The target is large ribosomal subunit protein mL53 from Aspidochirotida, or possibly one domain of it: MAKRAFEQVSLQFVKQIRLQFCPWEKSAKETRSFFSIIATNKVRETNPNCKFKTEVKHDGSTPQVLIEFDDGKKLLFKSEHLMCKEMVQKFTAIQQQKVAGAVNGGP

The starting binder is a 92-residue minibinder: GGGDGDGGFNYTIDDDDDEVPAKAMADMMKVFKKKVKKKSVSVKQAMEMADAIEDTADVLFAVVFKKKKPRKQLKKYLKLLRKYVKRLKAQQ

The two are predicted to dock like this:
Amino acid sequence: MAKRAFEQVSLQFVKQIRLQFCPWEKSAKETRSFFSIIATNKVRETNPNCKFKTEVKHDGSTPQVLIEFDDGKKLLFKSEHLMCKEMVQKFTAIQQQKVAGAVNGGP
Amino acid sequence: GGGDGDGGFNYTIDDDDDEVPAKAMADMMKVFKKKVKKKSVSVKQAMEMADAIEDTADVLFAVVFKKKKPRKQLKKYLKLLRKYVKRLKAQQ
């Protein structure tokens, strides 16, 4: 029935997400799946200020996802050979490090 | 020079765009229909292209989160796509 408990995907501290892909390339499928997970209504509501930008290309270029955090640091997936699960796991780990740093920044 | 590209224009779609999502959909459908008419894709490949357009529409729906006008236009193009695909399947 339900596949898994909801992943704790959050866009807190994410300034912008930019997706680039060619629809006709098979390698874009996992990248679009990743985007579908991070851009659901529930996830978008964790940070309504996060900007989303998508470049739809027709030149056979390989897919990329660029994620910019509020602190100016960036995560780039050259996602041609990455599985959706791998990208979700890596993004979540980095995003959670940002959350942990914000909470535990004292003494 | 006078050469044609592979068809289709590159589109950058922001979450504030009202018109560009629909233009991106229309362009993908134009590329798809052109390849079907020229018989440059098999039926299986045509269905894969249609799936890619639907998957891209899901991306565009996510990008234009809460924007009524572009979301309505995306639904319109998806209905047109599905109608076209149904006709193609019926012709087998």

The site spans a sheet edge and a neighbouring helix on the target. Binder residues 9 to 15 run alongside the target's strand from F52 to H58, held by backbone hydrogen bonds, and binder D15 forms a salt bridge with target R44. The binder's second helix lays T56, V59 and V63 across a hydrophobic patch made of target L19, F21, F35 and F52, while binder D55 pairs with target R32. At one end, both binder helices gather around the target's W24. At the other, binder F65 rests against target N41 and R44.

All structures and binding outcomes here are computed, and none has been measured in an experiment. Each mutant is made from the best design so far and compared with it.

## Mutant 1: D14F and T56Q

With D14F and T56Q, predicted binding is much weaker. Binder position 14, just past the strand, leaves target K53 to put its new ring against target F35. Binder Q56 gives up the threonine's contact with target F21 and hydrogen bonds to target R32. The binder moves on the site, and its F9 and N10 lose their hydrogen bonds to target H58. Either substitution could be disturbing the strand pairing.

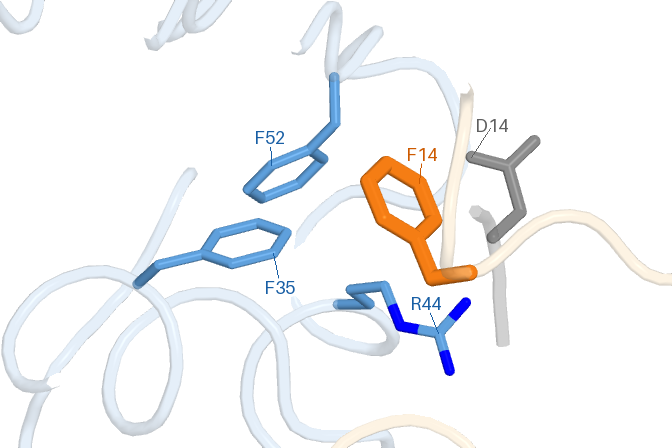
D14F near target F35, R44 and F52, with the old binder overlaid on the new pose, the old side chain gray, the new one orange and target residues blue. Only one of the repeated predictions is pictured each time, with dashes for its possible hydrogen bonds; the text counts only contacts that most of the models share.

## Mutant 2: D15T and M49A

Predicted binding is weaker for D15T with M49A. Binder T15 keeps the backbone pairing with target F52, but offers target R44 only a neutral hydrogen bond where the aspartate made a salt bridge. In the second helix, binder A49 still touches target W24, though with far less side chain. Losing the charge and trimming the cover on the tryptophan are both plausible costs.

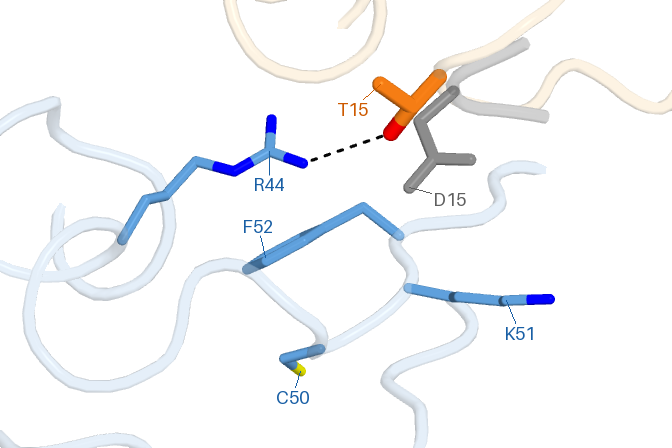
D15T beside target R44, C50, K51 and F52.

## Mutant 3: T12H and T56L

T12H and T56L together make predicted binding much weaker. On the binder's strand, T12 only grazes target T54 and E55, whereas H12 lies against E55. Binder L56 keeps target F21 and also reaches target V56. Leucine looks reasonable for such a hydrophobic spot, and although binder D27 loses its hydrogen bond to target H58, the contacts do not explain so large a drop.

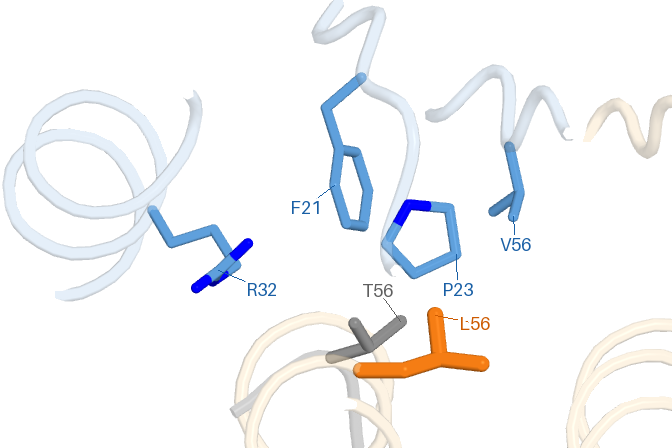
T56L among target F21, P23, R32 and V56.

## Mutant 4: N10Q and M49V

The mutant carrying N10Q and M49V is predicted to bind more weakly. Binder Q10 still lies along target K57, but the longer amide misses the asparagine's hydrogen bond to the backbone of target H58. Binder F9 and D27 lose their bonds to that histidine too, which may loosen this end of the strand. Binder V49 stays on target W24, although shortening the methionine again accompanies a decline.

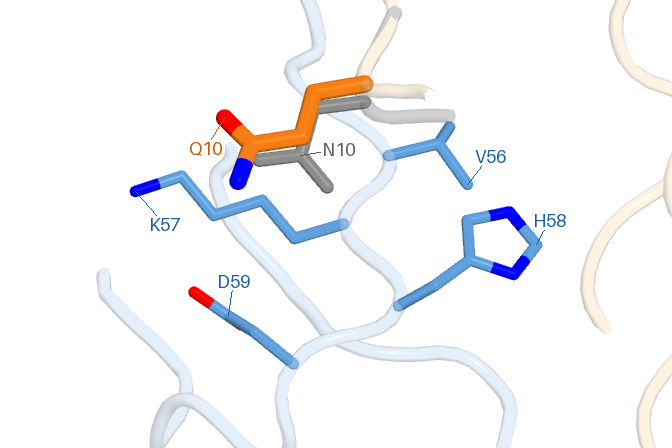
N10Q alongside target V56, K57, H58 and D59.

## Mutant 5: T12Y and T56Y

Introducing two tyrosines, T12Y and T56Y, weakens predicted binding. Binder Y56 extends beyond target F21 to R32 and F35, and the binder settles in a different position. Its Y12 and N10 now meet target K53, its Y11 pairs with the backbone of target T54, and its strand loses the hydrogen bonds to target H58. This looks like a slip in strand register, perhaps to make room for a bulky ring.

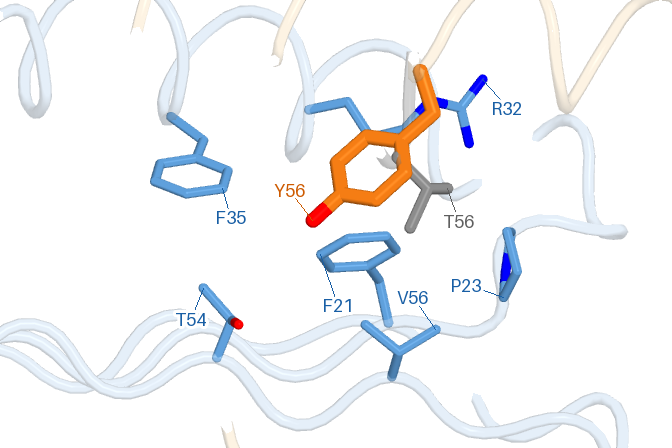
T56Y among target F21, P23, R32, F35, T54 and V56.

## Mutant 6: N10Y and T56V

For N10Y with T56V, predicted binding is far weaker. Binder Y10 lies across target E55 and K57 but lacks the asparagine's hydrogen bond to target H58. Binder V56, much like threonine with a methyl in place of the hydroxyl, keeps target F21 and adds P23. Backbone bonds disappear at both ends of the pairing, from binder F9 to target H58 and from binder D15 to target F52, so a frayed strand may be responsible.

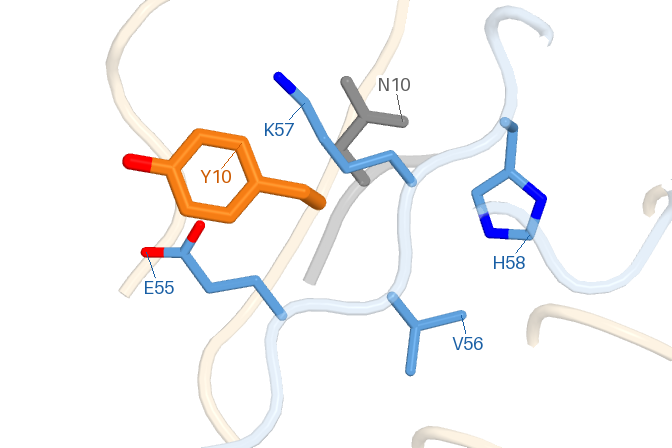
N10Y alongside target E55, V56, K57 and H58.

## Mutant 7: T56L and F65Q

Combining T56L with F65Q gives much weaker predicted binding. Binder L56 touches target F21, as the threonine did. In the loop after the second helix, binder Q65 leaves target R44, lies against T40 and N41, and hydrogen bonds to the N41 backbone. Losing the arginine contact may matter, but both leucine mutants fall sharply with different partners, which casts suspicion on position 56.

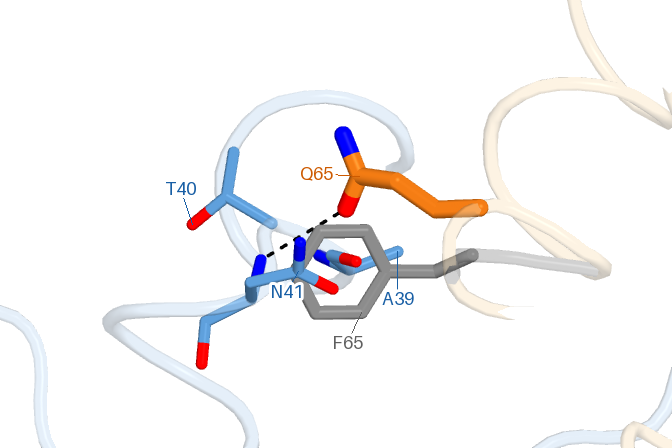
F65Q near target A39, T40 and N41, with the old binder overlaid on the new pose.

## Mutant 8: I53M and T56I

Predicted binding becomes much weaker with I53M and T56I. Binder M53 keeps the isoleucine's contact with target W24, though neighbouring binder A52 loses its own. Binder I56 reaches target P23 and R32 as well as F21. Touching more of the target evidently need not help, and the extra bulk may keep the helix from seating well.

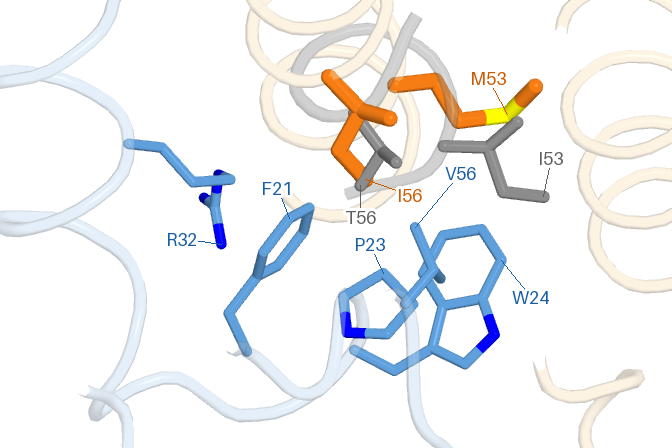
T56I and I53M with target F21, P23, W24, R32 and V56.

## Mutant 9: T56N and A62R

T56N plus A62R leaves predicted binding far weaker. Binder N56 keeps target F21 and gains hydrogen bonds to target R32 and the P23 backbone. Further along the helix, binder A62 touched target A39 and hydrogen bonded through its backbone to target R44, whereas R62 makes no lasting contact. Binder V59 also comes off target L19. A long cation may suit this partly hydrophobic spot poorly, though the asparagine could share the blame.

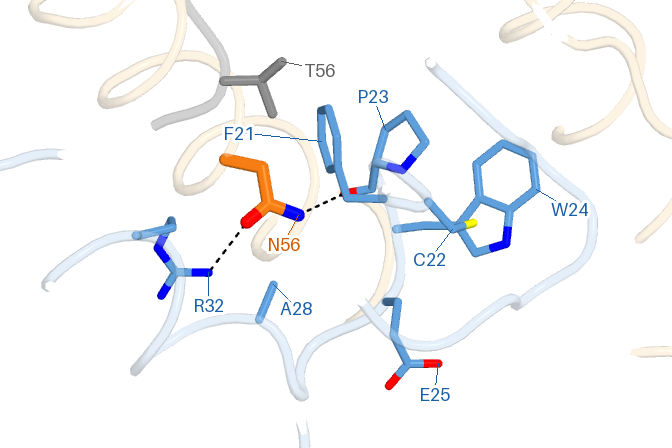
T56N surrounded by target F21, C22, P23, W24, E25, A28 and R32.

## Mutant 10: D15E and K35R

With D15E and K35R, predicted binding is stronger. Binder E15 gives up the aspartate's hydrogen bonds with target F52 but forms salt bridges with both target R44 and K51. Binder position 35, in the first helix, has no persistent target contact as lysine or arginine. The glutamate's longer reach is the likelier explanation, though it is not tested alone. Binder D27 loses its bond to target H58 here too, so that bond seems dispensable. Both substitutions carry forward into the new best design so far.

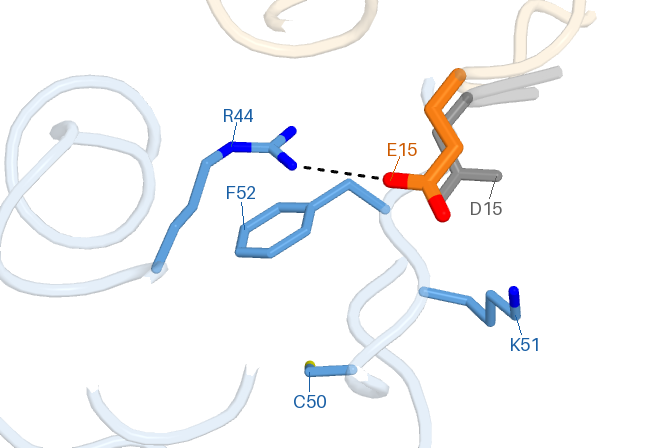
D15E beside target R44, C50, K51 and F52.

## Mutant 11: M28F and D55E

M28F and D55E weaken predicted binding. In the first helix, binder F28 keeps the methionine's contacts with target P23 and W24 and adds V56. Binder E55 retains the salt bridge to target R32 and gains one to target K29. The contacts offer no clear cause, though the rigid ring could crowd the space beside the tryptophan, or the more flexible acid could be costlier to hold in place.

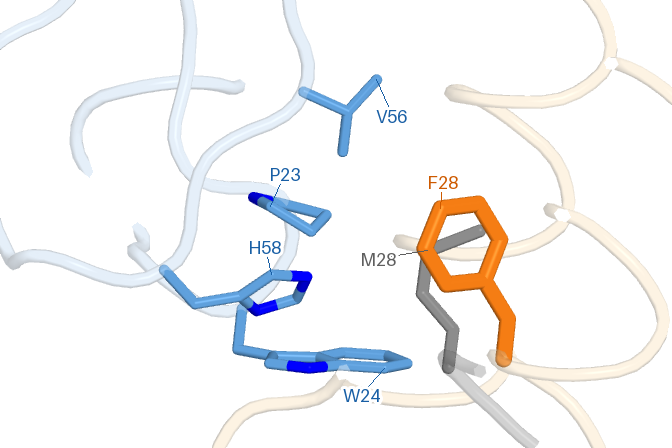
M28F among target P23, W24, V56 and H58.

## Mutant 12: T56V and F65Y

Predicted binding is weaker when T56V is paired with F65Y. Binder Y65 sits against target N41 and R44 just as the phenylalanine did, and binder V56 again adds target P23 to F21. So little changes that the cause is uncertain. The threonine's hydroxyl may matter, or it may simply suit this position in a way the contacts do not reveal.

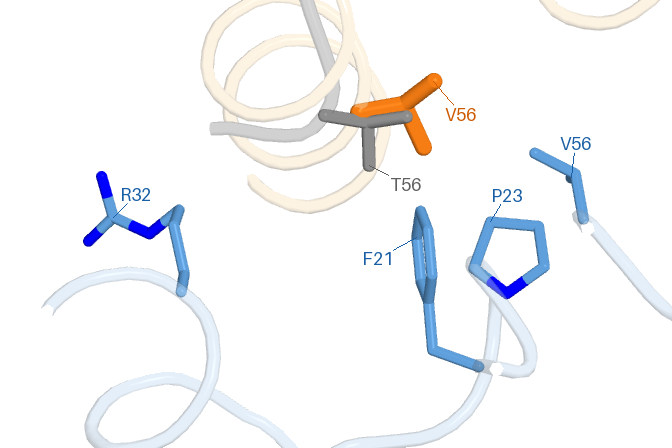
T56V among target F21, P23, R32 and V56.

## Mutant 13: F9V and E48K

F9V with E48K leaves predicted binding about the same. Binder V9 keeps the hydrogen bond to target H58, which comes from the backbone and needs no ring. In the second helix, binder E48 only brushed target K26, and K48 has no regular contact. Neither original side chain appears to contribute much in this design.

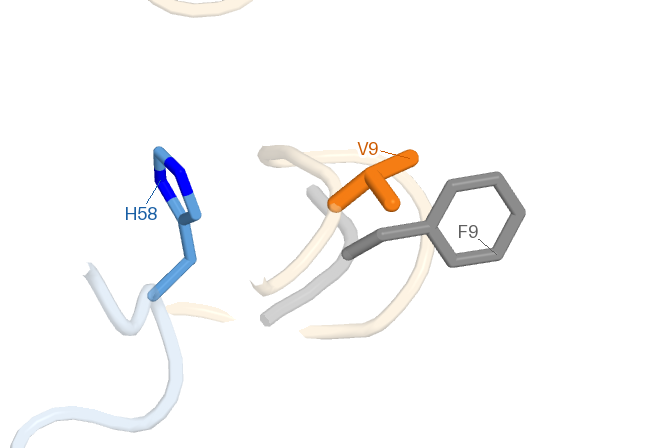
F9V next to target H58.

## Mutant 14: D4Y and K66V

There is little change in predicted binding with D4Y and K66V. Binder D4, in the N-terminal loop, only skims target H58, and Y4 finds no stable partner. Binder loop position 66 stays clear of the target before and after. Binder E15 loses its salt bridge to target R44 while lying against K51, which suggests that this bridge is not essential on its own.

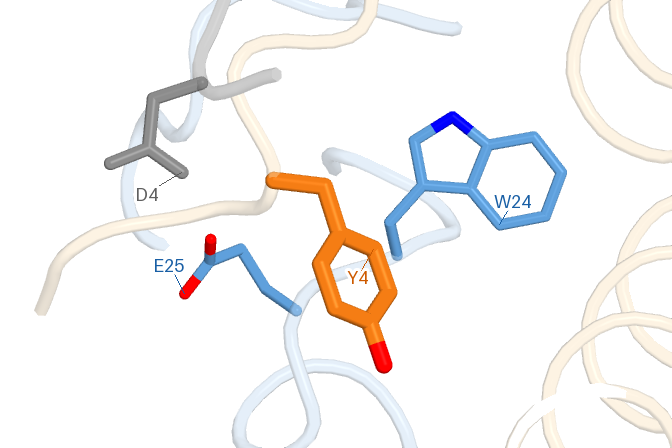
D4Y with target W24 and E25.

## Mutant 15: G8D and V63L

Predicted binding is essentially unchanged by G8D and V63L. Binder G8 had a marginal contact with target H58, and D8 makes no consistent one. At the end of the second helix, binder L63 keeps target F35, trades T54 for F52, and adds a backbone hydrogen bond to target R44. Meanwhile binder F9 loses its bond to target H58 and binder E15 its bridge to target K51, so gains and losses may cancel.

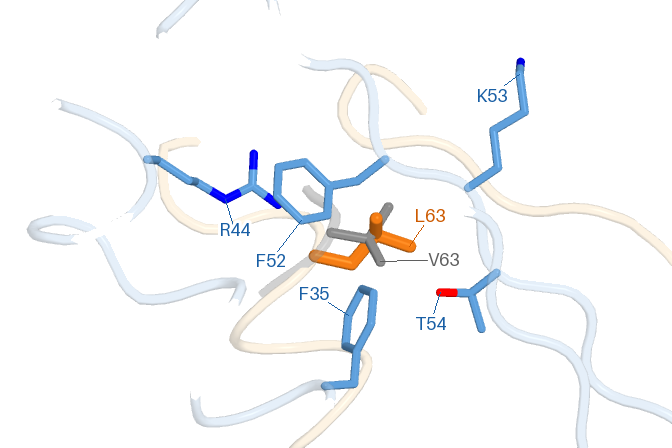
V63L among target F35, R44, F52, K53 and T54.

## Mutant 16: G8N and F65R

G8N and F65R strengthen predicted binding. Binder N8, like the glycine, only grazes target H58. Binder R65 leaves target N41 but stays against R44, bringing like charges together. Arginines can stack, but that hardly explains a gain. A likelier source is next to position 8, where binder F9 now lies against target V56 and K57 and pairs backbone to backbone with H58, even as binder N10 loses its bond there. Replacing glycine may steady the start of the strand, although aspartate gave no net gain in its own pairing. This becomes the best design so far, with both substitutions kept.

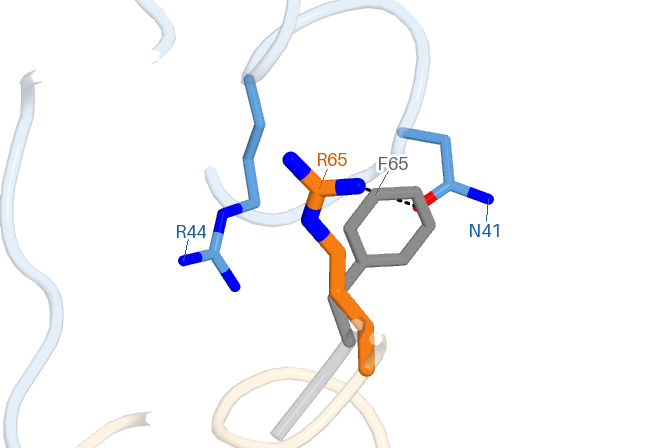
F65R beside target N41 and R44.

## Mutant 17: M28V and A62L

Predicted binding is stronger with M28V and A62L. Binder V28 lets go of target P23 but stays on W24. Binder L62 keeps the alanine's backbone hydrogen bond to target R44 and spreads over F35, S36 and A39 on the target's helix. Binder N8 also settles against target H58 and D59. The leucine plausibly fills hydrophobic space that alanine left open and arginine did not use, though the smaller residue at 28 may also help. Both substitutions are kept.

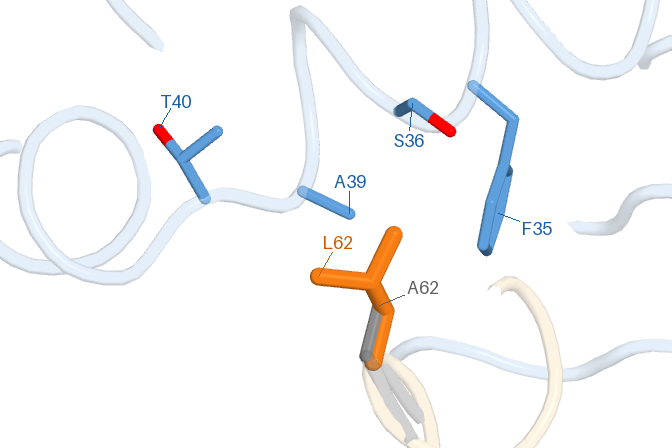
A62L against target F35, S36, A39 and T40.

## What the predictions favor

Mutant 17 is the best design overall, with a confidently modelled interface and much stronger predicted binding than the start. It carries G8N, D15E, M28V, K35R, A62L and F65R: GGGDGDGNFNYTIDEDDDEVPAKAMADVMKVFKKRVKKKSVSVKQAMEMADAIEDTADVLFLVVRKKKKPRKQLKKYLKLLRKYVKRLKAQQ

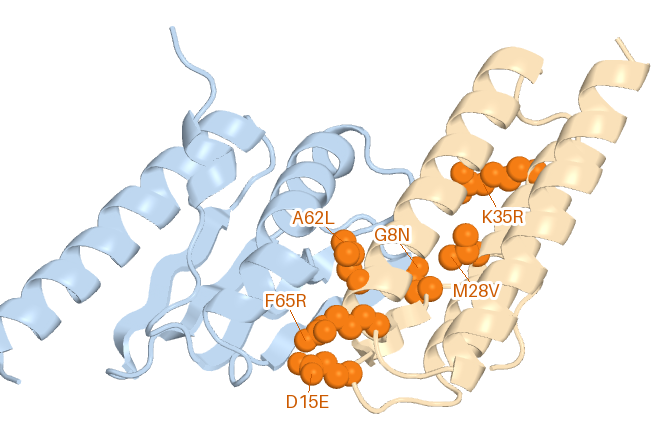
The final complex, with the target pale blue, the binder pale orange and the side chains that differ from the start as orange spheres.

Because substitutions come in pairs, preferences at single positions remain inferences. The predictions favor a binder strand kept in register, with the backbones of binder residues 9, 11 and 13 paired to target H58, V56 and T54. Asparagine suits binder positions 8 and 10, and position 15 favors an acid, preferably glutamate, within reach of target R44 and K51.

On the helical face, they favor aliphatic side chains at binder positions 59, 62 and 63 over target F35 and its neighbours, with leucine at 62 and either valine or leucine at 63. Binder V28, V31, M49 and I53 cover target W24, and binder D55 complements target R32. At binder position 65, arginine against target R44 is acceptable despite its charge. Binder positions 4, 48 and 66 appear tolerant.

Above all, the predictions favor keeping binder T56 against target F21, since every mutant that replaces it, with a polar, aliphatic or aromatic residue, has weaker predicted binding. The other changes to avoid in the binder are shortening M49, removing the charge at 15, placing a ring at 28 or an arginine at 62, and adding bulk that pulls the strand out of its pairing.